The target is the protein-export chaperone SecB from Staphylococcus delphini.

Target sequence: MDIVMNFQSFRLMNVELNTVNQEKDENDKTSLRVNAGTTEINEEGVGQLELEINIAEKENEYLRDIKVKVLGIFEFPNIENNQGYDLDEILKVNGTAILFPYIRTLISSLTSFDDSTEHVLLPAINVKSMFE

Starting minibinder sequence: MSLKDLIKENDVPFYYPEDGKLKEAKSPLYYEETEDGVYFYYGHGIVLRVDENNRIYILKKEDLQ

Backbone model:
């Protein structure tokens, strides 16, 4: 097996944090959603992964919604030699595994601004299972 | 943060093709720093070599020597 993948760059495309005061909602839950989309890998072997993380949580009497969207740019320089592999799936799954810790750090930083003693930490995850 | 440091600090899983499917190698077991990059040794005989330019080489341990 001889797969080479370049992590060329990544960029924060969107970040939103919205907090609202919600007085009496006993059904509020923490939720996490992950959505990933890829472009086709072009003739030069370049593919892009757009990863969106959405978190909704309750902290005291506040509801907090966080959305982070990141674009990752990857290259497979030996694309002719790798025609037997599903490079789109490799990009999606491994690209997500690479980008996720960067997003985790950003979200931790954003939620650390408040005077609460609790931060949002994205859990360790099985990346493959997020797409099944 | 560099990709090699990211993987050291975050136990990044990696997904490799086998039998027409992607399988998970959950985290590196150990790594070795060399002049041509860092070699992350995963279970299942999978090795990631990460060089200074964030290039990832997905290798089988048996193919190294």

All structures and binding effects described here are computed, not measured.

## Round 1: L6V

L6V shortens a leucine in the binder's first helix that rests against target P101 and Y102. Under L6V, predicted affinity for the target goes up, and the variant becomes the baseline. Valine keeps both partners, while binder L22 loses its packing against target K128. The smaller side chain may fit this helical surface more comfortably, though the contacts do not explain the gain.

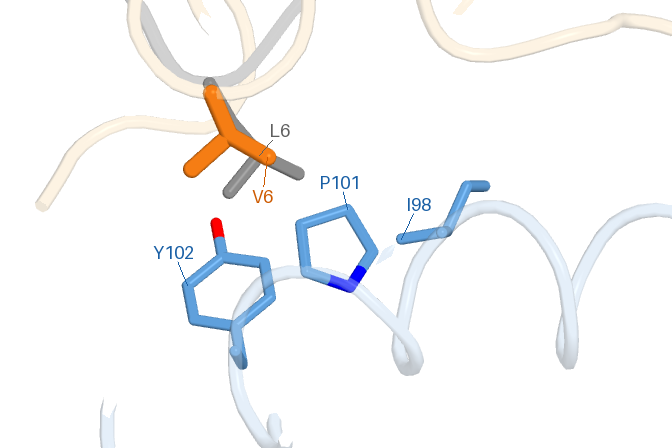
L6V with target I98, P101 and Y102, showing the old side chain in gray, the new one in orange and target residues in blue. Throughout, dashed lines are the polar contacts of just the one model drawn; a bond that most other predictions lack is treated as absent in the text.

## Round 2: P17V

P17V replaces a proline in the binder's first strand that nestles against target M1, I3 and Y85. With P17V, the binder is predicted to hold the target far less firmly, so proline stays. Valine leaves those partners and only grazes target E89, and binder L22, E24 and I58 also lose contacts. The rigid proline ring probably sets a backbone shape that seats the surrounding interface.

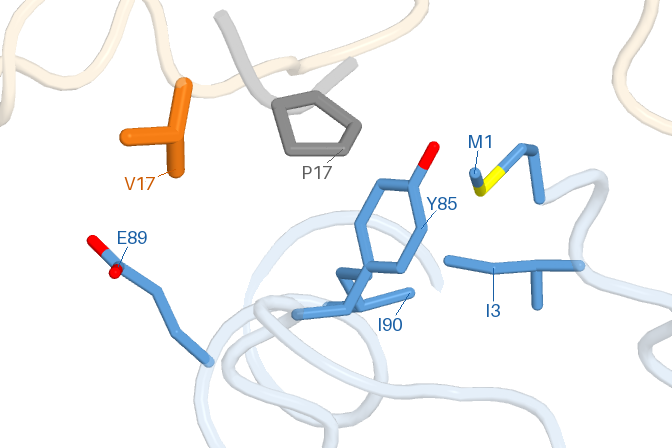
P17V with target M1, I3, Y85, E89 and I90.

## Round 3: Y15T

Y15T removes an aromatic ring from the binder's first strand. The tyrosine lies against target V93, N94, V127 and K128 and hydrogen-bonds to the backbone of V127 and K128. In the Y15T variant, the binder's modelled hold is weaker, and the baseline stands. Threonine retains only the V93 contact and a backbone hydrogen bond to N94. It is probably too short to cover the surface that the ring spans.

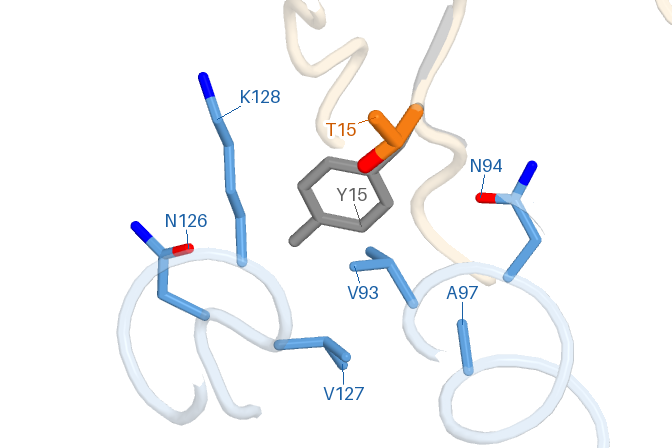
Y15T with target V93, N94, V127 and K128.

## Round 4: S2E

S2E puts a negative charge in the binder's N-terminal loop, where serine only brushes target Y102. Under S2E, predicted affinity holds about steady, and the substitution is not kept. Glutamate is just as peripheral, which likely explains the tolerance. Elsewhere, binder Y16 meets target M1, and binder E24 loses its hydrogen bond to target N126.

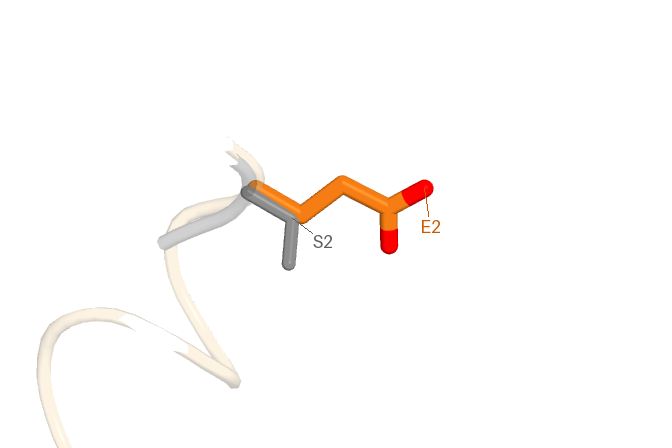
S2E, with no target residue near enough to draw.

## Round 5: L22R

L22R puts a long, charged side chain in the binder's second strand, where leucine contacts target E89, I90 and V93. With L22R, the binder is expected to hold the target less firmly, so leucine stays. Arginine forms a salt bridge with E89 and engages V93 and K128, but leaves I90. Binder P17 also parts from target M1 and I3, and binder E24 from target N126. The new polar contacts apparently cannot repay the lost nonpolar fit.

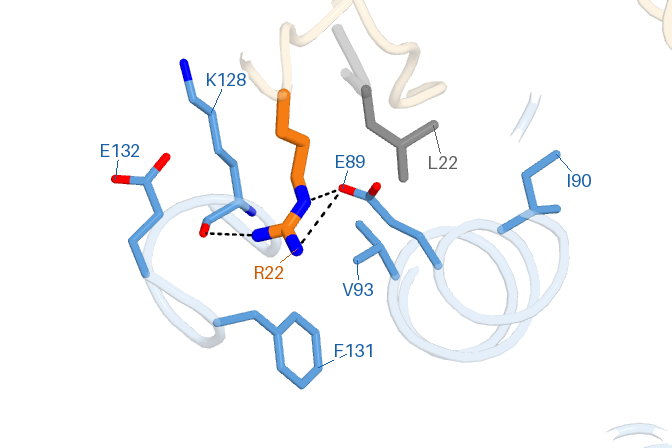
L22R with target E89, I90, V93 and K128.

## Round 6: K61L

K61L replaces a binder loop lysine that has no lasting contact with the target. In the K61L variant, the predicted hold is stronger, and the substitution joins L6V in the baseline. Leucine does not settle against the target either, although binder L22 regains its packing on target K128. Any benefit is probably indirect, and the contacts leave its cause unclear.

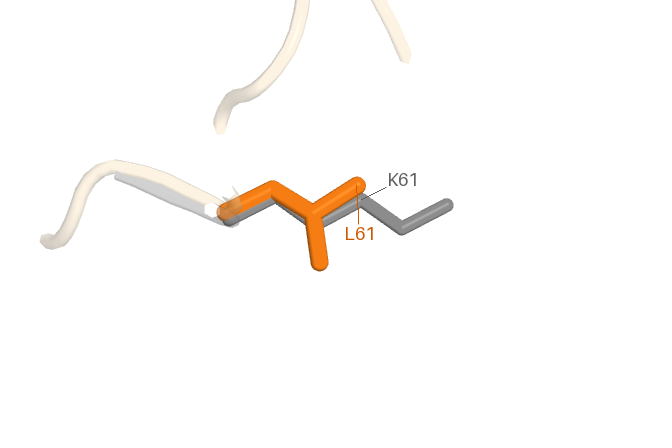
K61L, with no target residue within drawing range.

## Round 7: M1Y+L3W

M1Y+L3W adds aromatic bulk near the binder's N-terminus. Binder M1, in a loop, makes a backbone hydrogen bond to target Y102, and binder L3, in the first helix, sits against target F7 and I98. Under M1Y+L3W, computed affinity drops sharply, and neither substitution is kept.

The old contacts persist, with tyrosine adding packing on target Y102 and T105 and tryptophan reaching L99 and Y102. However, the binder's sixth strand rearranges its contacts: N54 loses its backbone pairing with target F7, and R55 leaves target V4. The bulk may pry that strand away, though this round cannot assign the effect to either substitution.

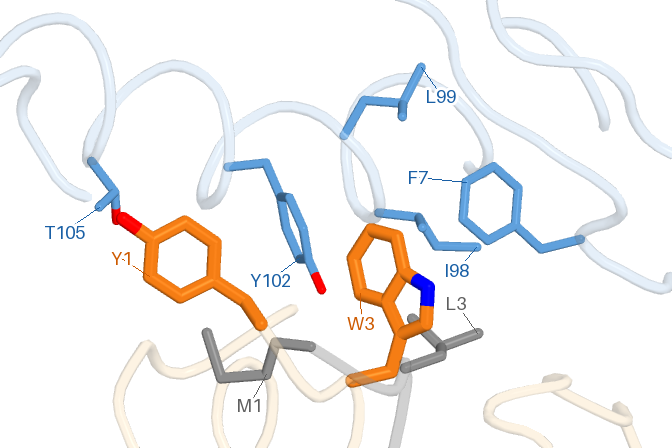
M1Y+L3W with target F7, I98, L99, Y102 and T105.

## Round 8: Y15F

Y15F removes the hydroxyl through which binder Y15 bonds to the backbone of target V127 and K128. With Y15F, the binder is predicted to hold the target about as firmly, and the baseline keeps tyrosine. Phenylalanine loses those bonds but still covers target V93, N94, V127 and K128. Taken with Y15T, this suggests that the ring matters more than its hydroxyl.

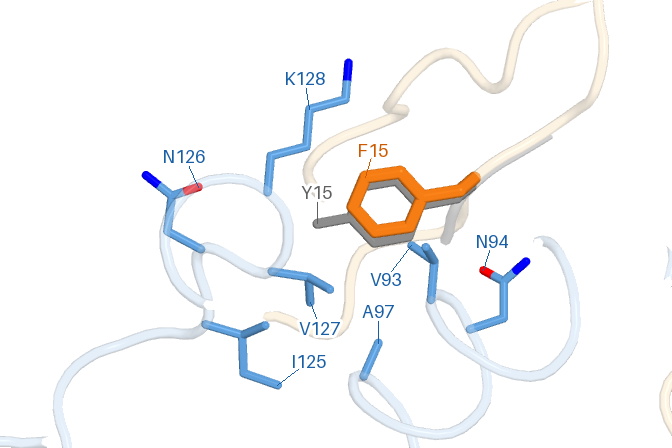
Y15F with target V93, N94, V127 and K128.

## Round 9: G43P+I58V

G43P+I58V alters the binder's fourth and sixth strands. G43 has no stable target contact, while I58 touches target M1 and I3 and pairs with the I3 backbone. In the G43P+I58V variant, the modelled hold is stronger, and both substitutions enter the baseline. Valine preserves the isoleucine's contacts, proline gains none, and binder Y16 now reaches target M1. Proline may stiffen the fold, or valine may fit the paired strands better, but their contributions cannot be separated.

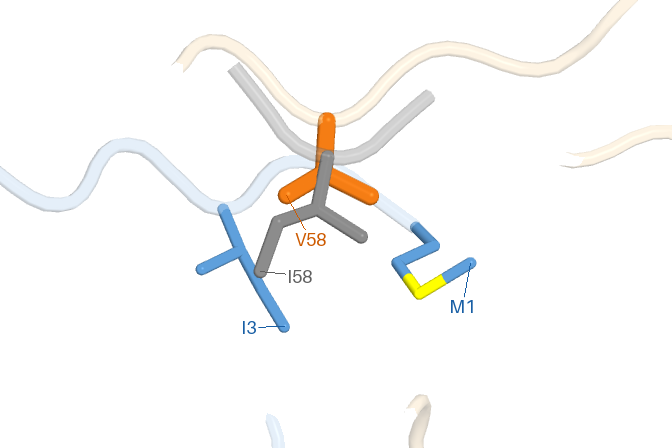
I58V with target M1 and I3.

## Round 10: R55E

R55E reverses a charge in the binder's sixth strand, where arginine lies against target V4. Under R55E, predicted affinity falls steeply, so arginine stays. Glutamate loses V4 and only skims target M5, N6 and P77. Arginine's long aliphatic stem probably supplies packing that glutamate cannot, and a negative charge may be unwelcome near target E75.

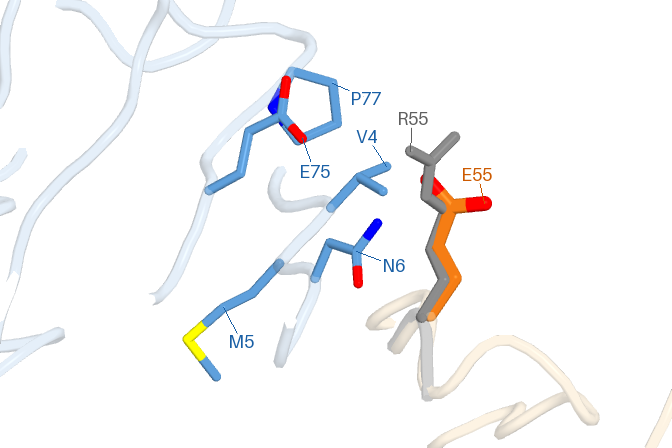
R55E with target V4, M5, N6, E75 and P77.

## Round 11: N10H

N10H changes a binder loop asparagine that touches target P101 and hydrogen-bonds to target R104. With N10H, the binder is expected to hold the target about as firmly, and the baseline is unchanged. Histidine reproduces both interactions, plausibly because it too can accept a hydrogen bond from arginine.

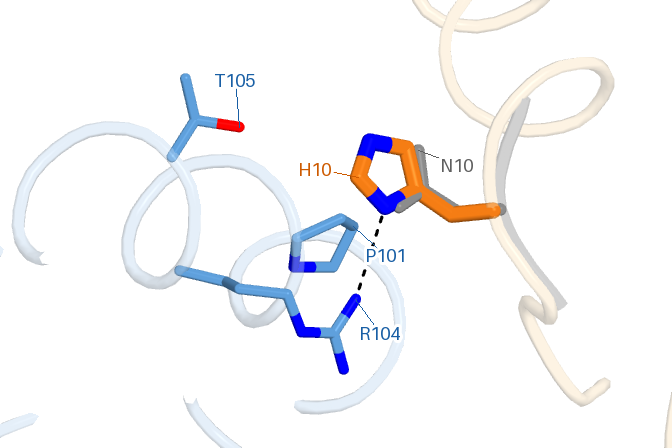
N10H with target P101, R104 and T105.

## Round 12: F14V+N54Y

F14V+N54Y shrinks a side chain in the binder's first strand and enlarges one in its sixth. F14 rests on target N94, while N54 touches target F7 and pairs with its backbone. In the F14V+N54Y variant, the predicted hold is far weaker, and the pair is dropped. No reliable bound arrangement emerges, so the new contacts are unknown. Either the missing ring or crowding at the paired strands could be responsible.

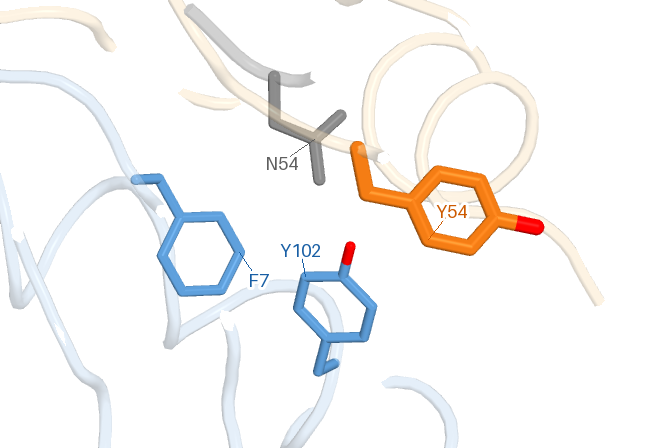
N54Y with target F7 and Y102.

## Round 13: P13L

P13L replaces the loop proline just before the binder's first strand, which contacts target A97. Under P13L, computed affinity goes down sharply, and proline is retained. The binder can no longer be placed on the target with confidence. One possibility is that proline holds the loop in a shape that presents binder F14 and Y15 to the target.

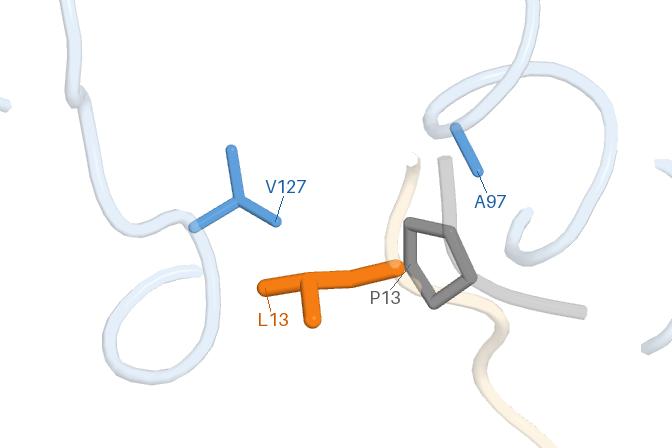
P13L with target A97 and V127.

## Round 14: F14Q

F14Q exchanges the binder ring resting on target N94 for a polar amide. With F14Q, the binder is predicted to hold the target much less firmly, so phenylalanine stays. The modelled complex is too uncertain to supply contacts. The ring may support both the interface and the binder's own fold. That would also fit F14V+N54Y, without showing that N54Y is harmless.

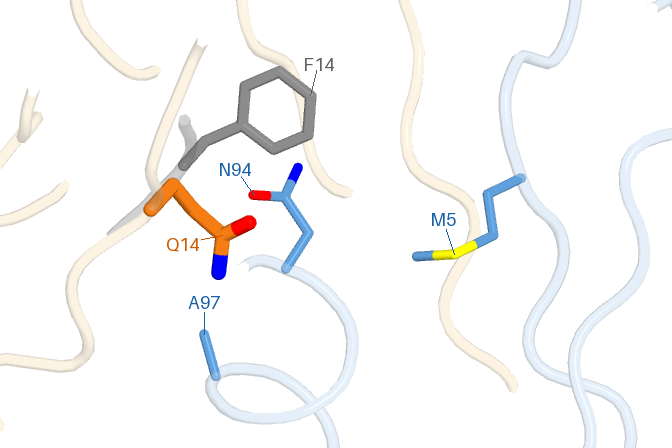
F14Q with target M5, N94 and A97.

## Round 15: E24R

E24R reverses a charge in the binder's second strand, where glutamate now makes only glancing contact with target N126. In the E24R variant, the computed hold is essentially unchanged, and the substitution is not adopted. Arginine settles against N126, but this position seems to contribute little with either charge.

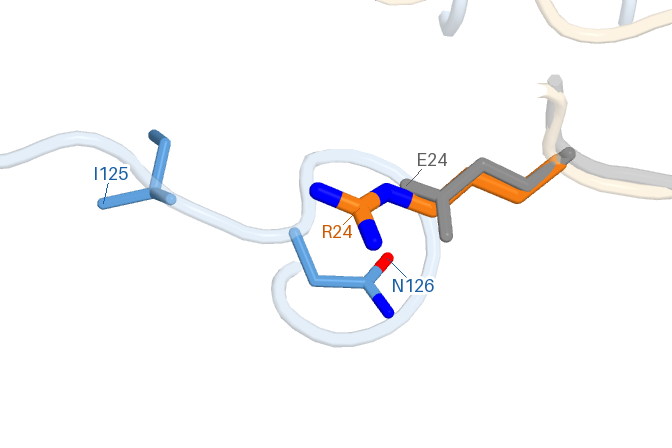
E24R with target I125 and N126.

## Round 16: M1Y

M1Y alone changes the binder's first residue, whose backbone hydrogen-bonds to target Y102. Under M1Y, predicted affinity stays about level, and the baseline keeps methionine. Tyrosine makes the same bond, which needs no particular side chain. This points to L3W as the likely source of the loss in round 7, although the baseline has changed since then.

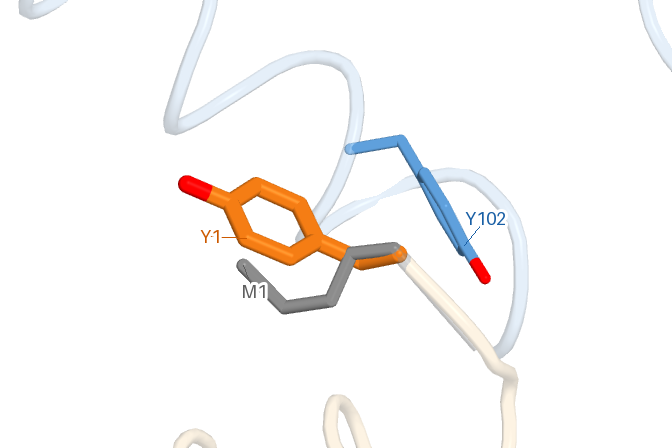
M1Y with target Y102.

## Round 17: L3I

L3I moves the branch point of the binder helix side chain that lies against target F7 and I98. With L3I, the binder is expected to hold the target far less firmly, so leucine stays. Isoleucine keeps both partners and binder M1 gains packing on target Y102, but binder N54 stops packing against target F7. These small shifts do not fully explain so large a loss. Together with M1Y+L3W, they suggest that this site needs leucine's particular shape.

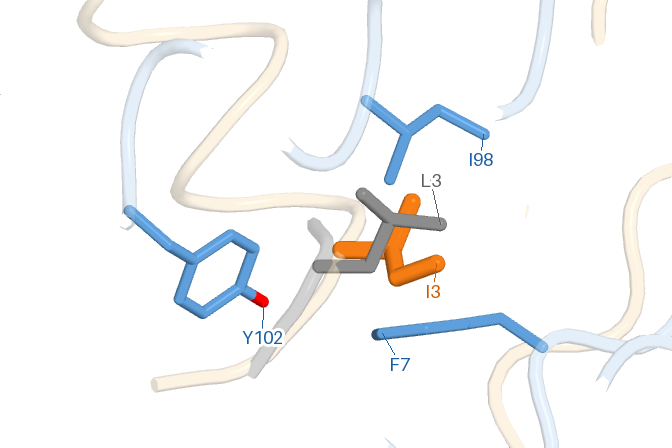
L3I with target F7, I98 and Y102.

## Round 18: L22W

L22W places a large ring where binder L22 meets target E89, I90 and V93 and makes a backbone hydrogen bond to target K128. In the L22W variant, the predicted hold is much weaker, and the baseline stands. The prediction yields no dependable binding geometry. Tryptophan is plausibly too large for the space that leucine fills.

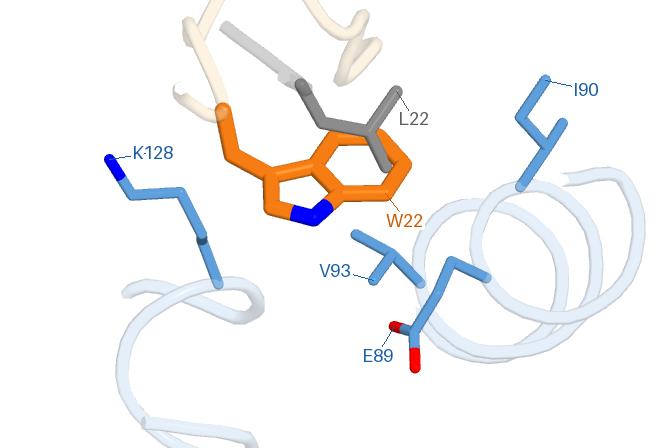
L22W with target E89, I90, V93 and K128.

## Round 19: L22A

L22A trims the same binder leucine, which covers target E89, I90 and V93, to a methyl group. Under L22A, modelled affinity drops steeply, and the substitution is discarded. Alanine keeps target E89 and the backbone bond to K128 but loses I90 and V93. Binder N54 and V58 also lose their backbone pairing with the target. With arginine and tryptophan disfavored too, this site appears to need a medium-sized nonpolar side chain.

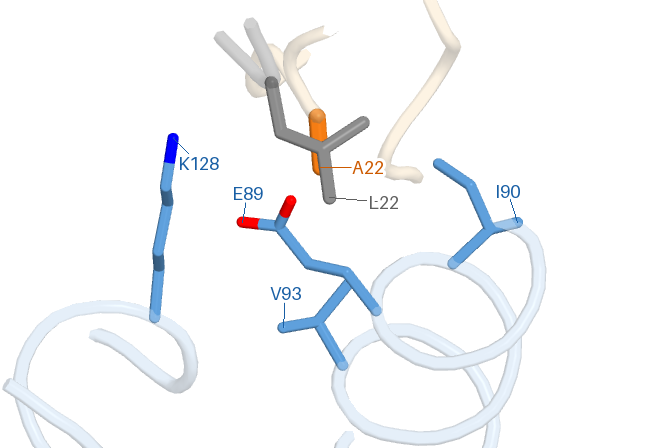
L22A with target E89, I90, V93 and K128.

## The resulting design

The best design overall carries L6V+G43P+I58V+K61L. It is predicted to bind far better than the starting minibinder, and its interface is modelled with confidence.

Final sequence: MSLKDVIKENDVPFYYPEDGKLKEAKSPLYYEETEDGVYFYYPHGIVLRVDENNRIYVLKLEDLQ

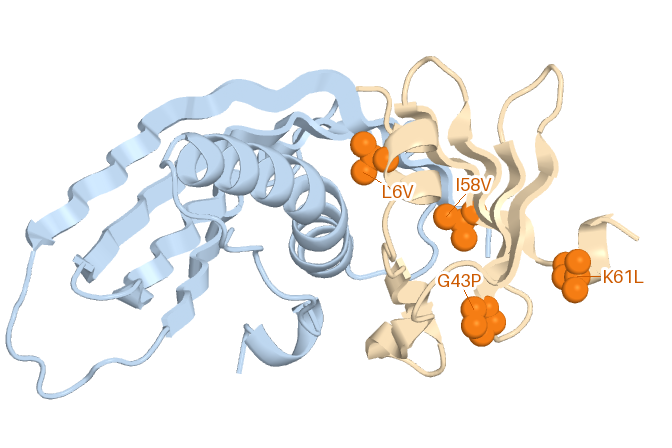
The whole final complex, with the target in pale blue, the binder in pale orange and the side chains that differ from the start as orange spheres.

## What this target wants from a binder

The predictions favor a binder that pairs with the target's N-terminal strand and covers the neighboring helical surface. The backbones of binder N54, I56 and V58 bond to target F7, M5 and I3, respectively, while the long side chain of binder R55 lies over target V4.

On the helical surface, they favor leucine at binder position 3 for target I98 and nearby F7, valine at 6 for target P101 and Y102, and leucine at 22 for target I90 and V93. Binder positions 14 and 15 suit aromatic rings around target N94, with the hydroxyl at 15 optional, and prolines are preferred at 13 and 17. Binder positions 1, 2, 10 and 24 tolerate the substitutions tried, and K61L shows that predicted gains can also arise away from direct contacts.

The predictions argue against replacing those prolines, removing the rings, resizing or reshaping binder L3 and L22, or making position 55 acidic. Extra bulk or a new salt bridge is not expected to help when it displaces existing nonpolar packing or strand pairing.